The starting design was a 125-residue nanobody, modelled with all three CDRs lying against the β-strands and adjoining loops of its target, the UPF0248 protein Metus_1115 from Candidatus Verstraetearchaeota. Every structure and binding outcome described here was computed, and none was measured in an assay.

Target: MTTIREMLNKIKWSGEGGLGGYGIVIIHRGAPGNRRVIRGEDVKDIAPRALICSEGGEEVVIPYHRVVALIRDGRVIWDRRIKE

Starting nanobody: QVQLQESGGGLVQAGGSLRLSCTTSGDTSFIVIGSWFRQAPGEEREFVGAIRWGNGRTDYADSVKGRFTISRDNAKNTFYLQMNSLKTEDTAVYYCAATFLWDGPTDRPEAMDYWGQGTQVTVSS

Computed backbone of the complex, before any changes:
Amino acid sequence: MTTIREMLNKIKWSGEGGLGGYGIVIIHRGAPGNRRVIRGEDVKDIAPRALICSEGGEEVVIPYHRVVALIRDGRVIWDRRIKE
Amino acid sequence: QVQLQESGGGLVQAGGSLRLSCTTSGDTSFIVIGSWFRQAPGEEREFVGAIRWGNGRTDYADSVKGRFTISRDNAKNTFYLQMNSLKTEDTAVYYCAATFLWDGPTDRPEAMDYWGQGTQVTVSS
Repeated sequence: MTTIREMLNKIKWSGEGGLGGYGIVIIHRGAPGNRRVIRGEDVKDIAPRALICSEGGEEVVIPYHRVVALIRDGRVIWDRRIKE
Repeated sequence: QVQLQESGGGLVQAGGSLRLSCTTSGDTSFIVIGSWFRQAPGEEREFVGAIRWGNGRTDYADSVKGRFTISRDNAKNTFYLQMNSLKTEDTAVYYCAATFLWDGPTDRPEAMDYWGQGTQVTVSS
């Protein structure tokens, strides 16, 4: 199975503009649906345990377990398959 | 963020047609479902129909099936509600809505992340 880190690295090194235009859906308590979207353009590093993002000039560290989906062009191209 | 704006509302005679547009802007690649709702005075907001971005599948409320069609124009970041055979009971403020939540219900207002401001449709007898 492909992990989110492996998928993000695959996209980054594909040569098609990196993560630009991708939406990274994370768990975010208090947001509508307890989820929000991080822009792929805002990812600075795909570190071993987390994404390092910059939003509004602030560093935001997102552990991979908080990432639940990846969206591109209105399609969910990867999801965690979270089942209760 | 995603912004939505409706246009195309107005006054039309019963039996007539109108086409509403919902123009999306901002981070629009995140939208996976676009929906139309409507609300008459004193009523709750009612589901009209929805379209899924990925496969174009549409779903409609029973009250509008066969008369209303939802479509999308990828090039213009716009989706539409074509309303035919309009009835006086179709009179309402029509709202477009959208979500990135692919796994929620499409027919409930609380499942939508983004909303337009609404456009009035009035069907006269």

Residues are numbered sequentially along each chain, not by an antibody scheme. In CDR1, Asp27 formed a salt bridge with target Arg39, Ser29 hydrogen-bonded to the target backbone at Gly21 and Gly74, and Phe30 lay across target Gly23, Val37 and Arg39. Binder Val32 met target Ile71 and Gly74, and Trp53 of CDR2 also rested on that glycine. In CDR3, Phe100 covered target Val25, Arg35, Arg36 and Val37, while Trp102 sat on target Val25, Ala69 and Val76. Binder Leu101 leaned on target Arg35, whose charge was paired with binder Asp103.

Each step made one change to the template, meaning the best design up to that point.

## Step 1: Gly54 in CDR2

The p.Gly54Ala variant was predicted to bind more strongly than the template. Glycine had only grazed target Gly74 and Arg75, whereas alanine packed against Arg75, so the added methyl probably filled a small gap. Elsewhere, binder Leu101 gained contact with target Pro32, and binder Val32 drew away from target Gly74. Ala54 was carried forward.

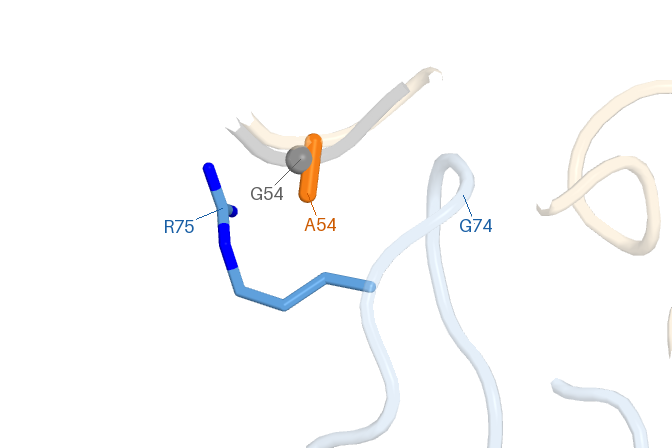
The site of p.Gly54Ala, with the old residue in gray, the new one in orange, and target Gly74 and Arg75 in blue. Dashes in these pictures mark polar contacts in a single prediction; the text follows the consensus of the predictions, so the two can differ.

## Step 2: Ile33 in CDR1

Against the template, p.Ile33Thr was predicted to make a poorer binder, and it was dropped. Neither residue made a lasting contact with the target, so the interface offered no explanation. Isoleucine may have supported the nanobody's own loops in a way that the smaller, more polar threonine could not.

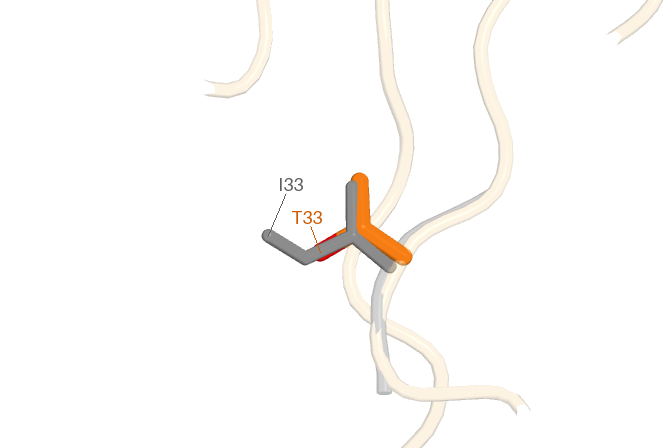
The site of p.Ile33Thr, with no target residue near enough to draw.

## Step 3: Trp102 in CDR3

For p.Trp102Thr, computed affinity fell far below that of the template. The indole had spread over target Val25, Ala69 and Val76, a hydrophobic patch on the strands. The threonine variant could not be placed reliably on the target, leaving its contacts unknown, but so short a side chain presumably could not cover that patch. Trp102 stayed.

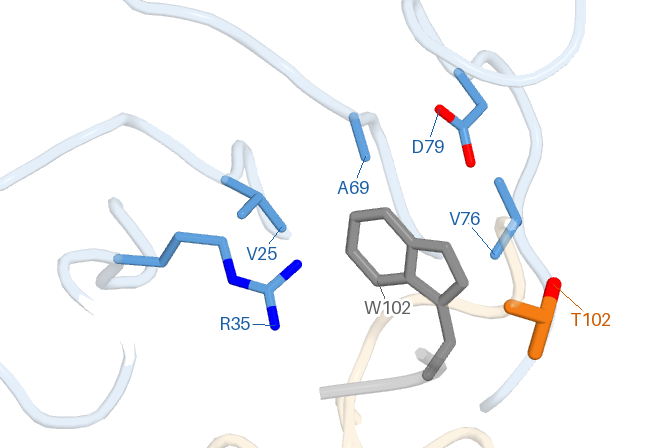
The p.Trp102Thr change beside target Val25, Arg35, Ala69, Val76 and Asp79.

## Step 4: Trp53 in CDR2

The p.Trp53Tyr change was expected to leave the complex about as strong as before. Tyrosine rested on target Gly74 as tryptophan had, although binder Leu101 lost touch with target Pro32. A glycine leaves its backbone open to a flat ring, and either aromatic seemed adequate here. The template kept Trp53.

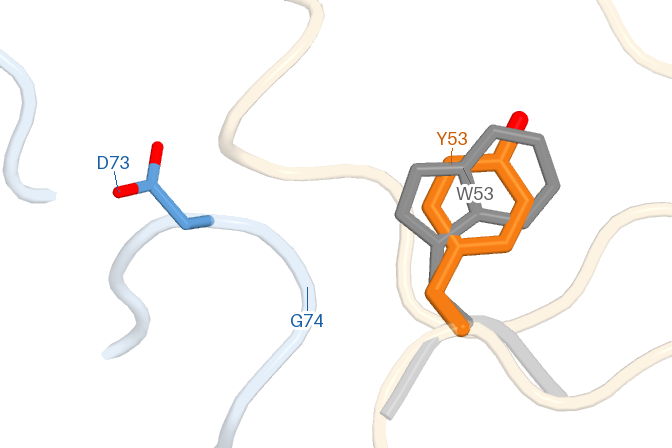
The p.Trp53Tyr change with target Asp73 and Gly74.

## Step 5: Asp113 in CDR3

With p.Asp113Asn, the predicted outcome was an improvement in binding. Both side chains merely brushed target Pro32, but binder Leu101 now also reached target Gly33. Removing a charge while keeping nearly the same shape may have let CDR3 settle better against that target loop. Asn113 joined Ala54 in the template.

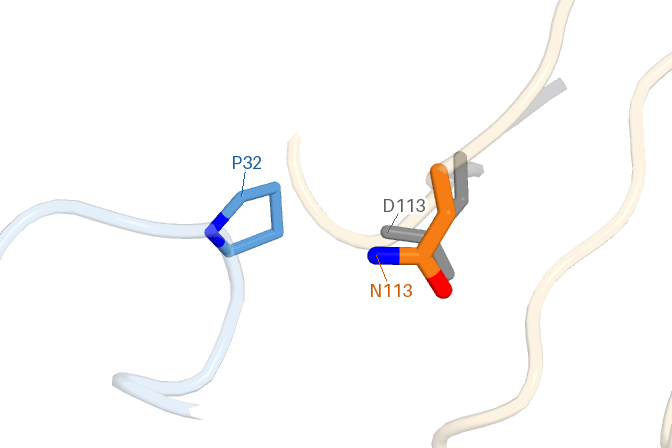
The p.Asp113Asn change near target Pro32.

## Step 6: Ile31 in CDR1

Applied to the template, p.Ile31His strongly disfavored modelled binding and was not kept. Histidine, like isoleucine, scarcely reached target Gly74. Binder Val32 even regained that glycine, and binder Asp103 added a salt bridge to target Arg81, so the contacts did not account for the loss. Possibly the polar ring fitted poorly within CDR1 itself.

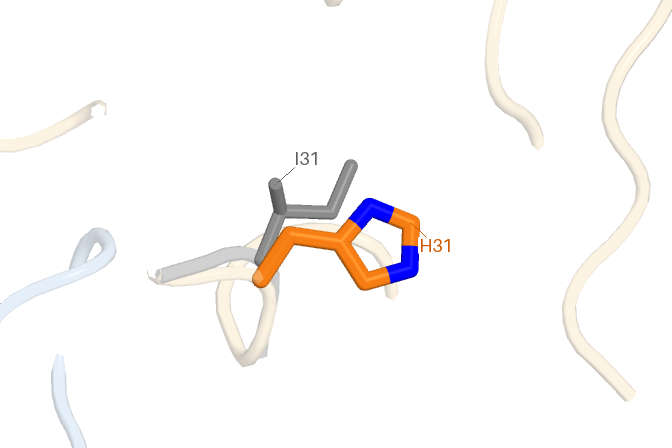
The site of p.Ile31His, where no target residue lies close enough to show.

## Step 7: Ile31 in CDR1

The p.Ile31Leu variant was predicted to bind more weakly than the template. Position 31 remained at the fringe of target Gly74, but its neighbors shifted: binder Phe30 traded target Arg39 for Ile71, and binder Val32 picked up target Gly74. Since leucine and histidine both fell short, isoleucine's β-branched shape may have mattered to the loop beyond its hydrophobicity. Ile31 was retained.

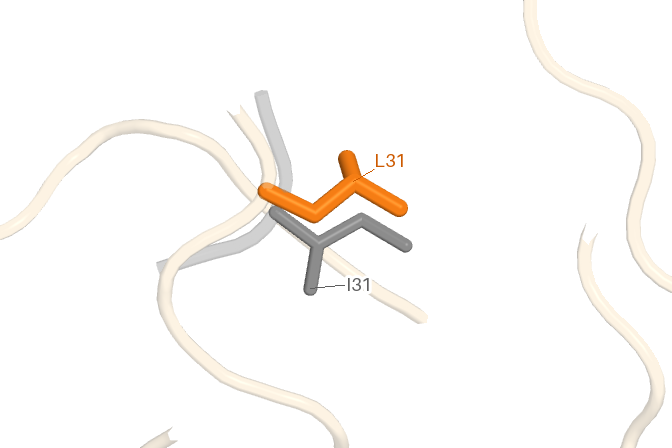
The site of p.Ile31Leu, with no target residue within drawing range.

## Step 8: Phe30 in CDR1

Compared with the template, p.Phe30Tyr gave a poorer binder in the prediction. Tyrosine preserved the contacts with target Gly23, Val37 and Arg39, and it both packed against target Tyr22 and hydrogen-bonded to its backbone. A hydroxyl must shed water to enter an interface, and the new bond perhaps failed to repay that cost. The change was set aside.

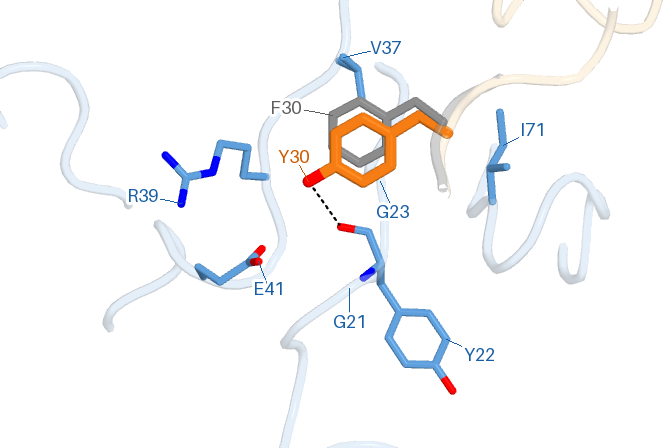
The p.Phe30Tyr change among target residues including Tyr22, Gly23, Val37 and Arg39.

## Step 9: Phe30 in CDR1

For p.Phe30Gln, predicted affinity dropped relative to the template. Glutamine held on to target Val37 but gave up Gly23 and Arg39. A flexible amide was probably a poor substitute for a ring that could lie flat over the glycine and alongside the arginine. Phe30 remained.

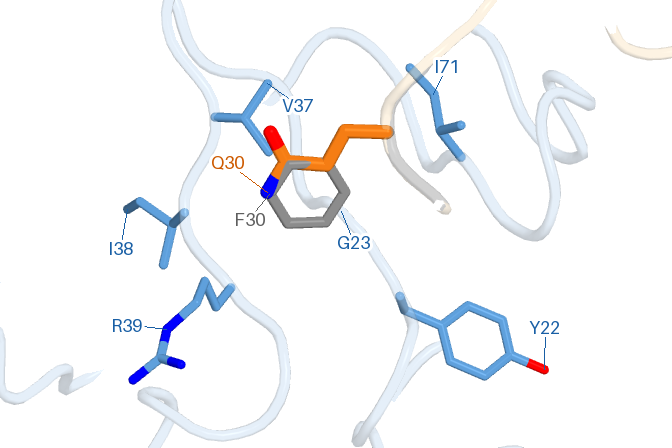
The p.Phe30Gln change facing target Gly23, Val37, Arg39 and their neighbors.

## Step 10: Phe100 in CDR3

The p.Phe100Trp change was expected to weaken the complex, and it was not adopted. Tryptophan covered the same target residues as phenylalanine, namely Val25, Arg35, Arg36 and Val37, while binder Phe30 gained target Tyr22. No lost contact explained the result, though the larger ring found no new partner and may have crowded the site.

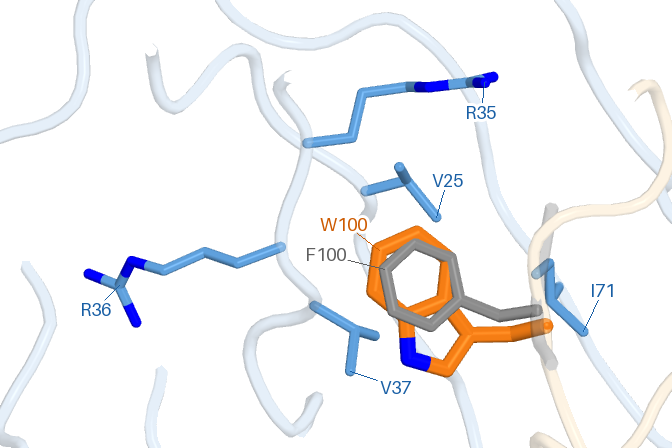
The p.Phe100Trp change against target Val25, Arg35, Arg36, Val37 and Ile71.

## Step 11: Phe100 in CDR3

With p.Phe100Tyr, the computed outcome was essentially no change in binding. Tyrosine still lay on target Arg36 and Val37, and it exchanged the packing against Val25 and Arg35 for a hydrogen bond to the Arg35 backbone. The polar gain and the nonpolar loss appeared to cancel. The template kept phenylalanine.

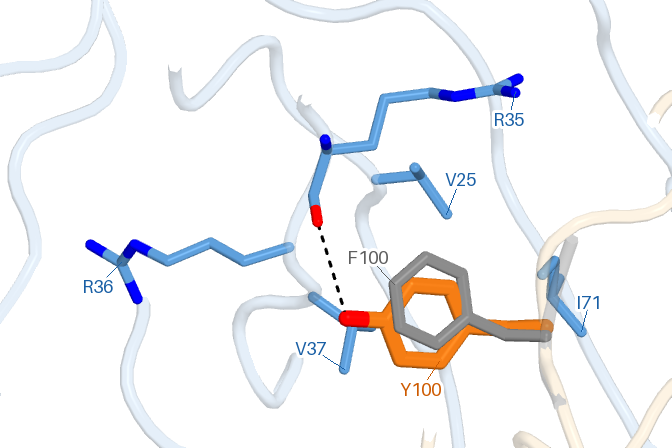
The p.Phe100Tyr change with target Val25, Arg35, Arg36, Val37 and Ile71.

## Step 12: Asp27 in CDR1

Introduced into the template, p.Asp27Glu disfavored predicted binding. Glutamate kept both the packing and the salt bridge with target Arg39, and binder Phe30 gained target Tyr22, so the contacts gave no clear cause. The longer side chain may have sacrificed more freedom to make the same ion pair. Asp27 stayed.

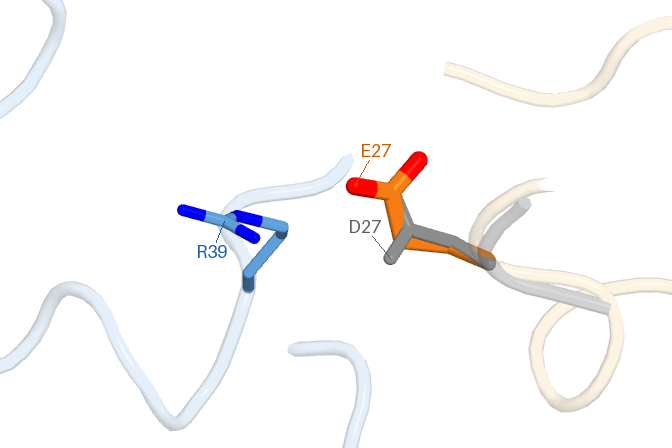
The p.Asp27Glu change opposite target Arg39.

## Step 13: Ala111 in CDR3

The p.Ala111Leu variant was predicted to bind more tightly than the template. Alanine had made no persistent target contact, whereas leucine just reached target Pro32 and Gly33, and binder Leu101 gave up Gly33. Such light contact was only a partial explanation; leucine may also have shielded the rim of the interface or steadied CDR3. Leu111 was carried forward with Ala54 and Asn113.

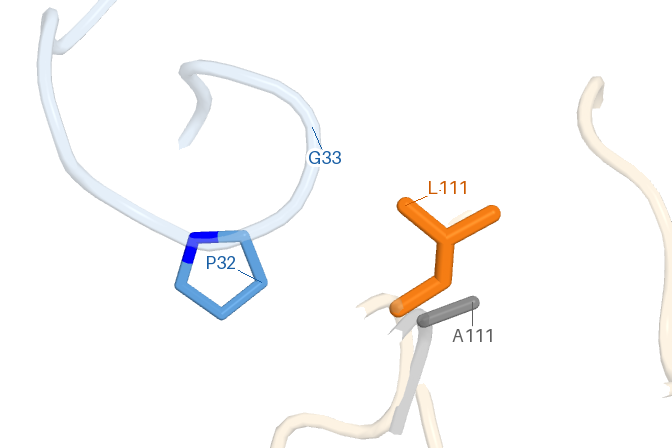
The p.Ala111Leu change next to target Pro32 and Gly33.

## Step 14: Ser29 in CDR1

Against the template, p.Ser29Arg was predicted to leave a far poorer binder, and it was discarded. The main-chain hydrogen bonds that this template made to target Asp73 and Gly74 survived, but serine's bond to the target Gly21 backbone gave way to simple packing. Binder Asp27 also lost its salt bridge with target Arg39. A long cation in place of a small hydroxyl probably disturbed both polar anchors.

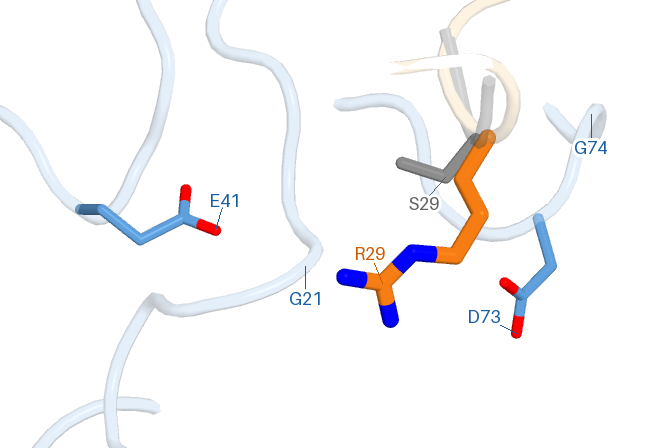
The p.Ser29Arg change amid target Gly21, Glu41, Asp73 and Gly74.

## Step 15: Asp27 in CDR1

For p.Asp27Ala, modelled affinity fell. Alanine lost the packing and salt bridge with target Arg39, though it also removed a like charge near target Glu41. Elsewhere, binder Gln1 hydrogen-bonded to the target Val37 backbone, binder Trp102 did so to target Asp79, and binder Asp103 paired with target Arg81. These gains apparently did not make up for releasing Arg39, and aspartate was kept.

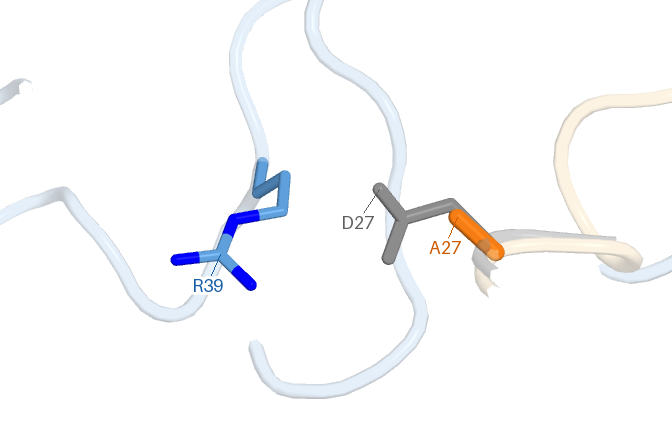
The p.Asp27Ala change with target Arg39.

## Step 16: Phe100 in CDR3

On the template that now carried Leu111, p.Phe100Trp was expected to weaken the complex greatly. The indole again met target Val25, Arg35, Arg36 and Val37, as phenylalanine did, and binder Leu101 recovered target Gly33. The contacts did not explain why the penalty exceeded that of step 10, but a CDR3 containing Leu111 may have had less room to adjust. Phe100 was retained.

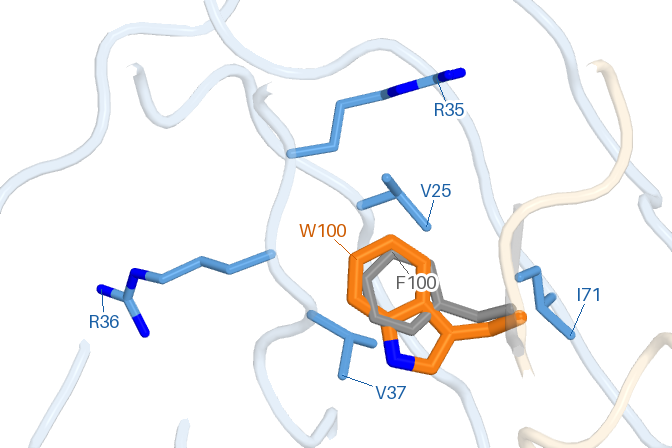
The p.Phe100Trp change alongside target Val25, Arg35, Arg36, Val37 and Ile71.

## Step 17: Phe30 in CDR1

With p.Phe30Met, the predicted outcome was a decline in binding. In this template phenylalanine touched target Tyr22 as well as Gly23, Val37 and Arg39, and methionine kept all but Tyr22. Taken with tyrosine and glutamine, this suggested that the site preferred a side chain both flat and nonpolar. The change was not kept.

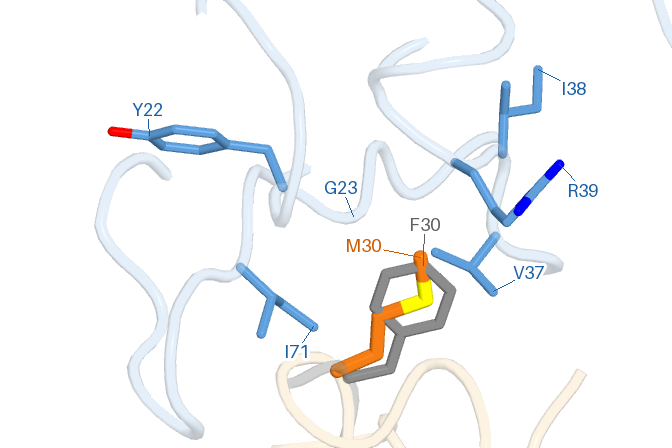
The p.Phe30Met change near target residues including Tyr22, Gly23, Val37 and Arg39.

## The final design and what the target wanted

The best design overall combined p.Gly54Ala, p.Ala111Leu and p.Asp113Asn. It was predicted to bind far better than the starting nanobody, and its interface was modelled with confidence.

Final nanobody: QVQLQESGGGLVQAGGSLRLSCTTSGDTSFIVIGSWFRQAPGEEREFVGAIRWANGRTDYADSVKGRFTISRDNAKNTFYLQMNSLKTEDTAVYYCAATFLWDGPTDRPELMNYWGQGTQVTVSS

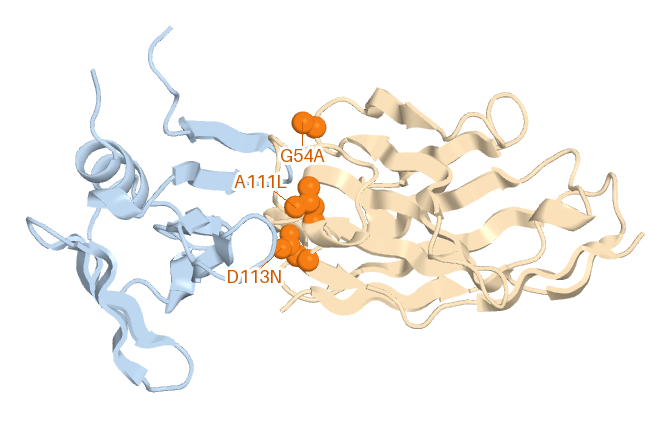
The whole final complex, with the target in pale blue, the binder in pale orange, and the side chains that differ from the start as orange spheres.

The predictions favored a binder that laid aromatic rings on the target's strands: Phe30 over target Gly23, Val37 and Arg39, Phe100 over target Val25 and Arg35 to Val37, and Trp102 over target Val25, Val68, Ala69, Val76 and Asp79. Short polar side chains surrounded this core, with binder Asp27 and Asp103 pairing with target Arg39 and Arg35, respectively, and binder Ser29 bonding to the target backbone. The predicted gains came at the rim, from a methyl at binder position 54 beside target Arg75, and from leucine at 111 and a neutral amide at 113 near target Pro32.

Tyrosine was tolerated at binder positions 53 and 100. The predictions argued against shrinking Trp102, enlarging Phe100 to tryptophan, placing arginine at 29, lengthening or removing the acid at 27, or putting a polar or flexible residue at 30. They also favored keeping binder Ile31 and Ile33, which hardly met the target but may have held CDR1 in shape.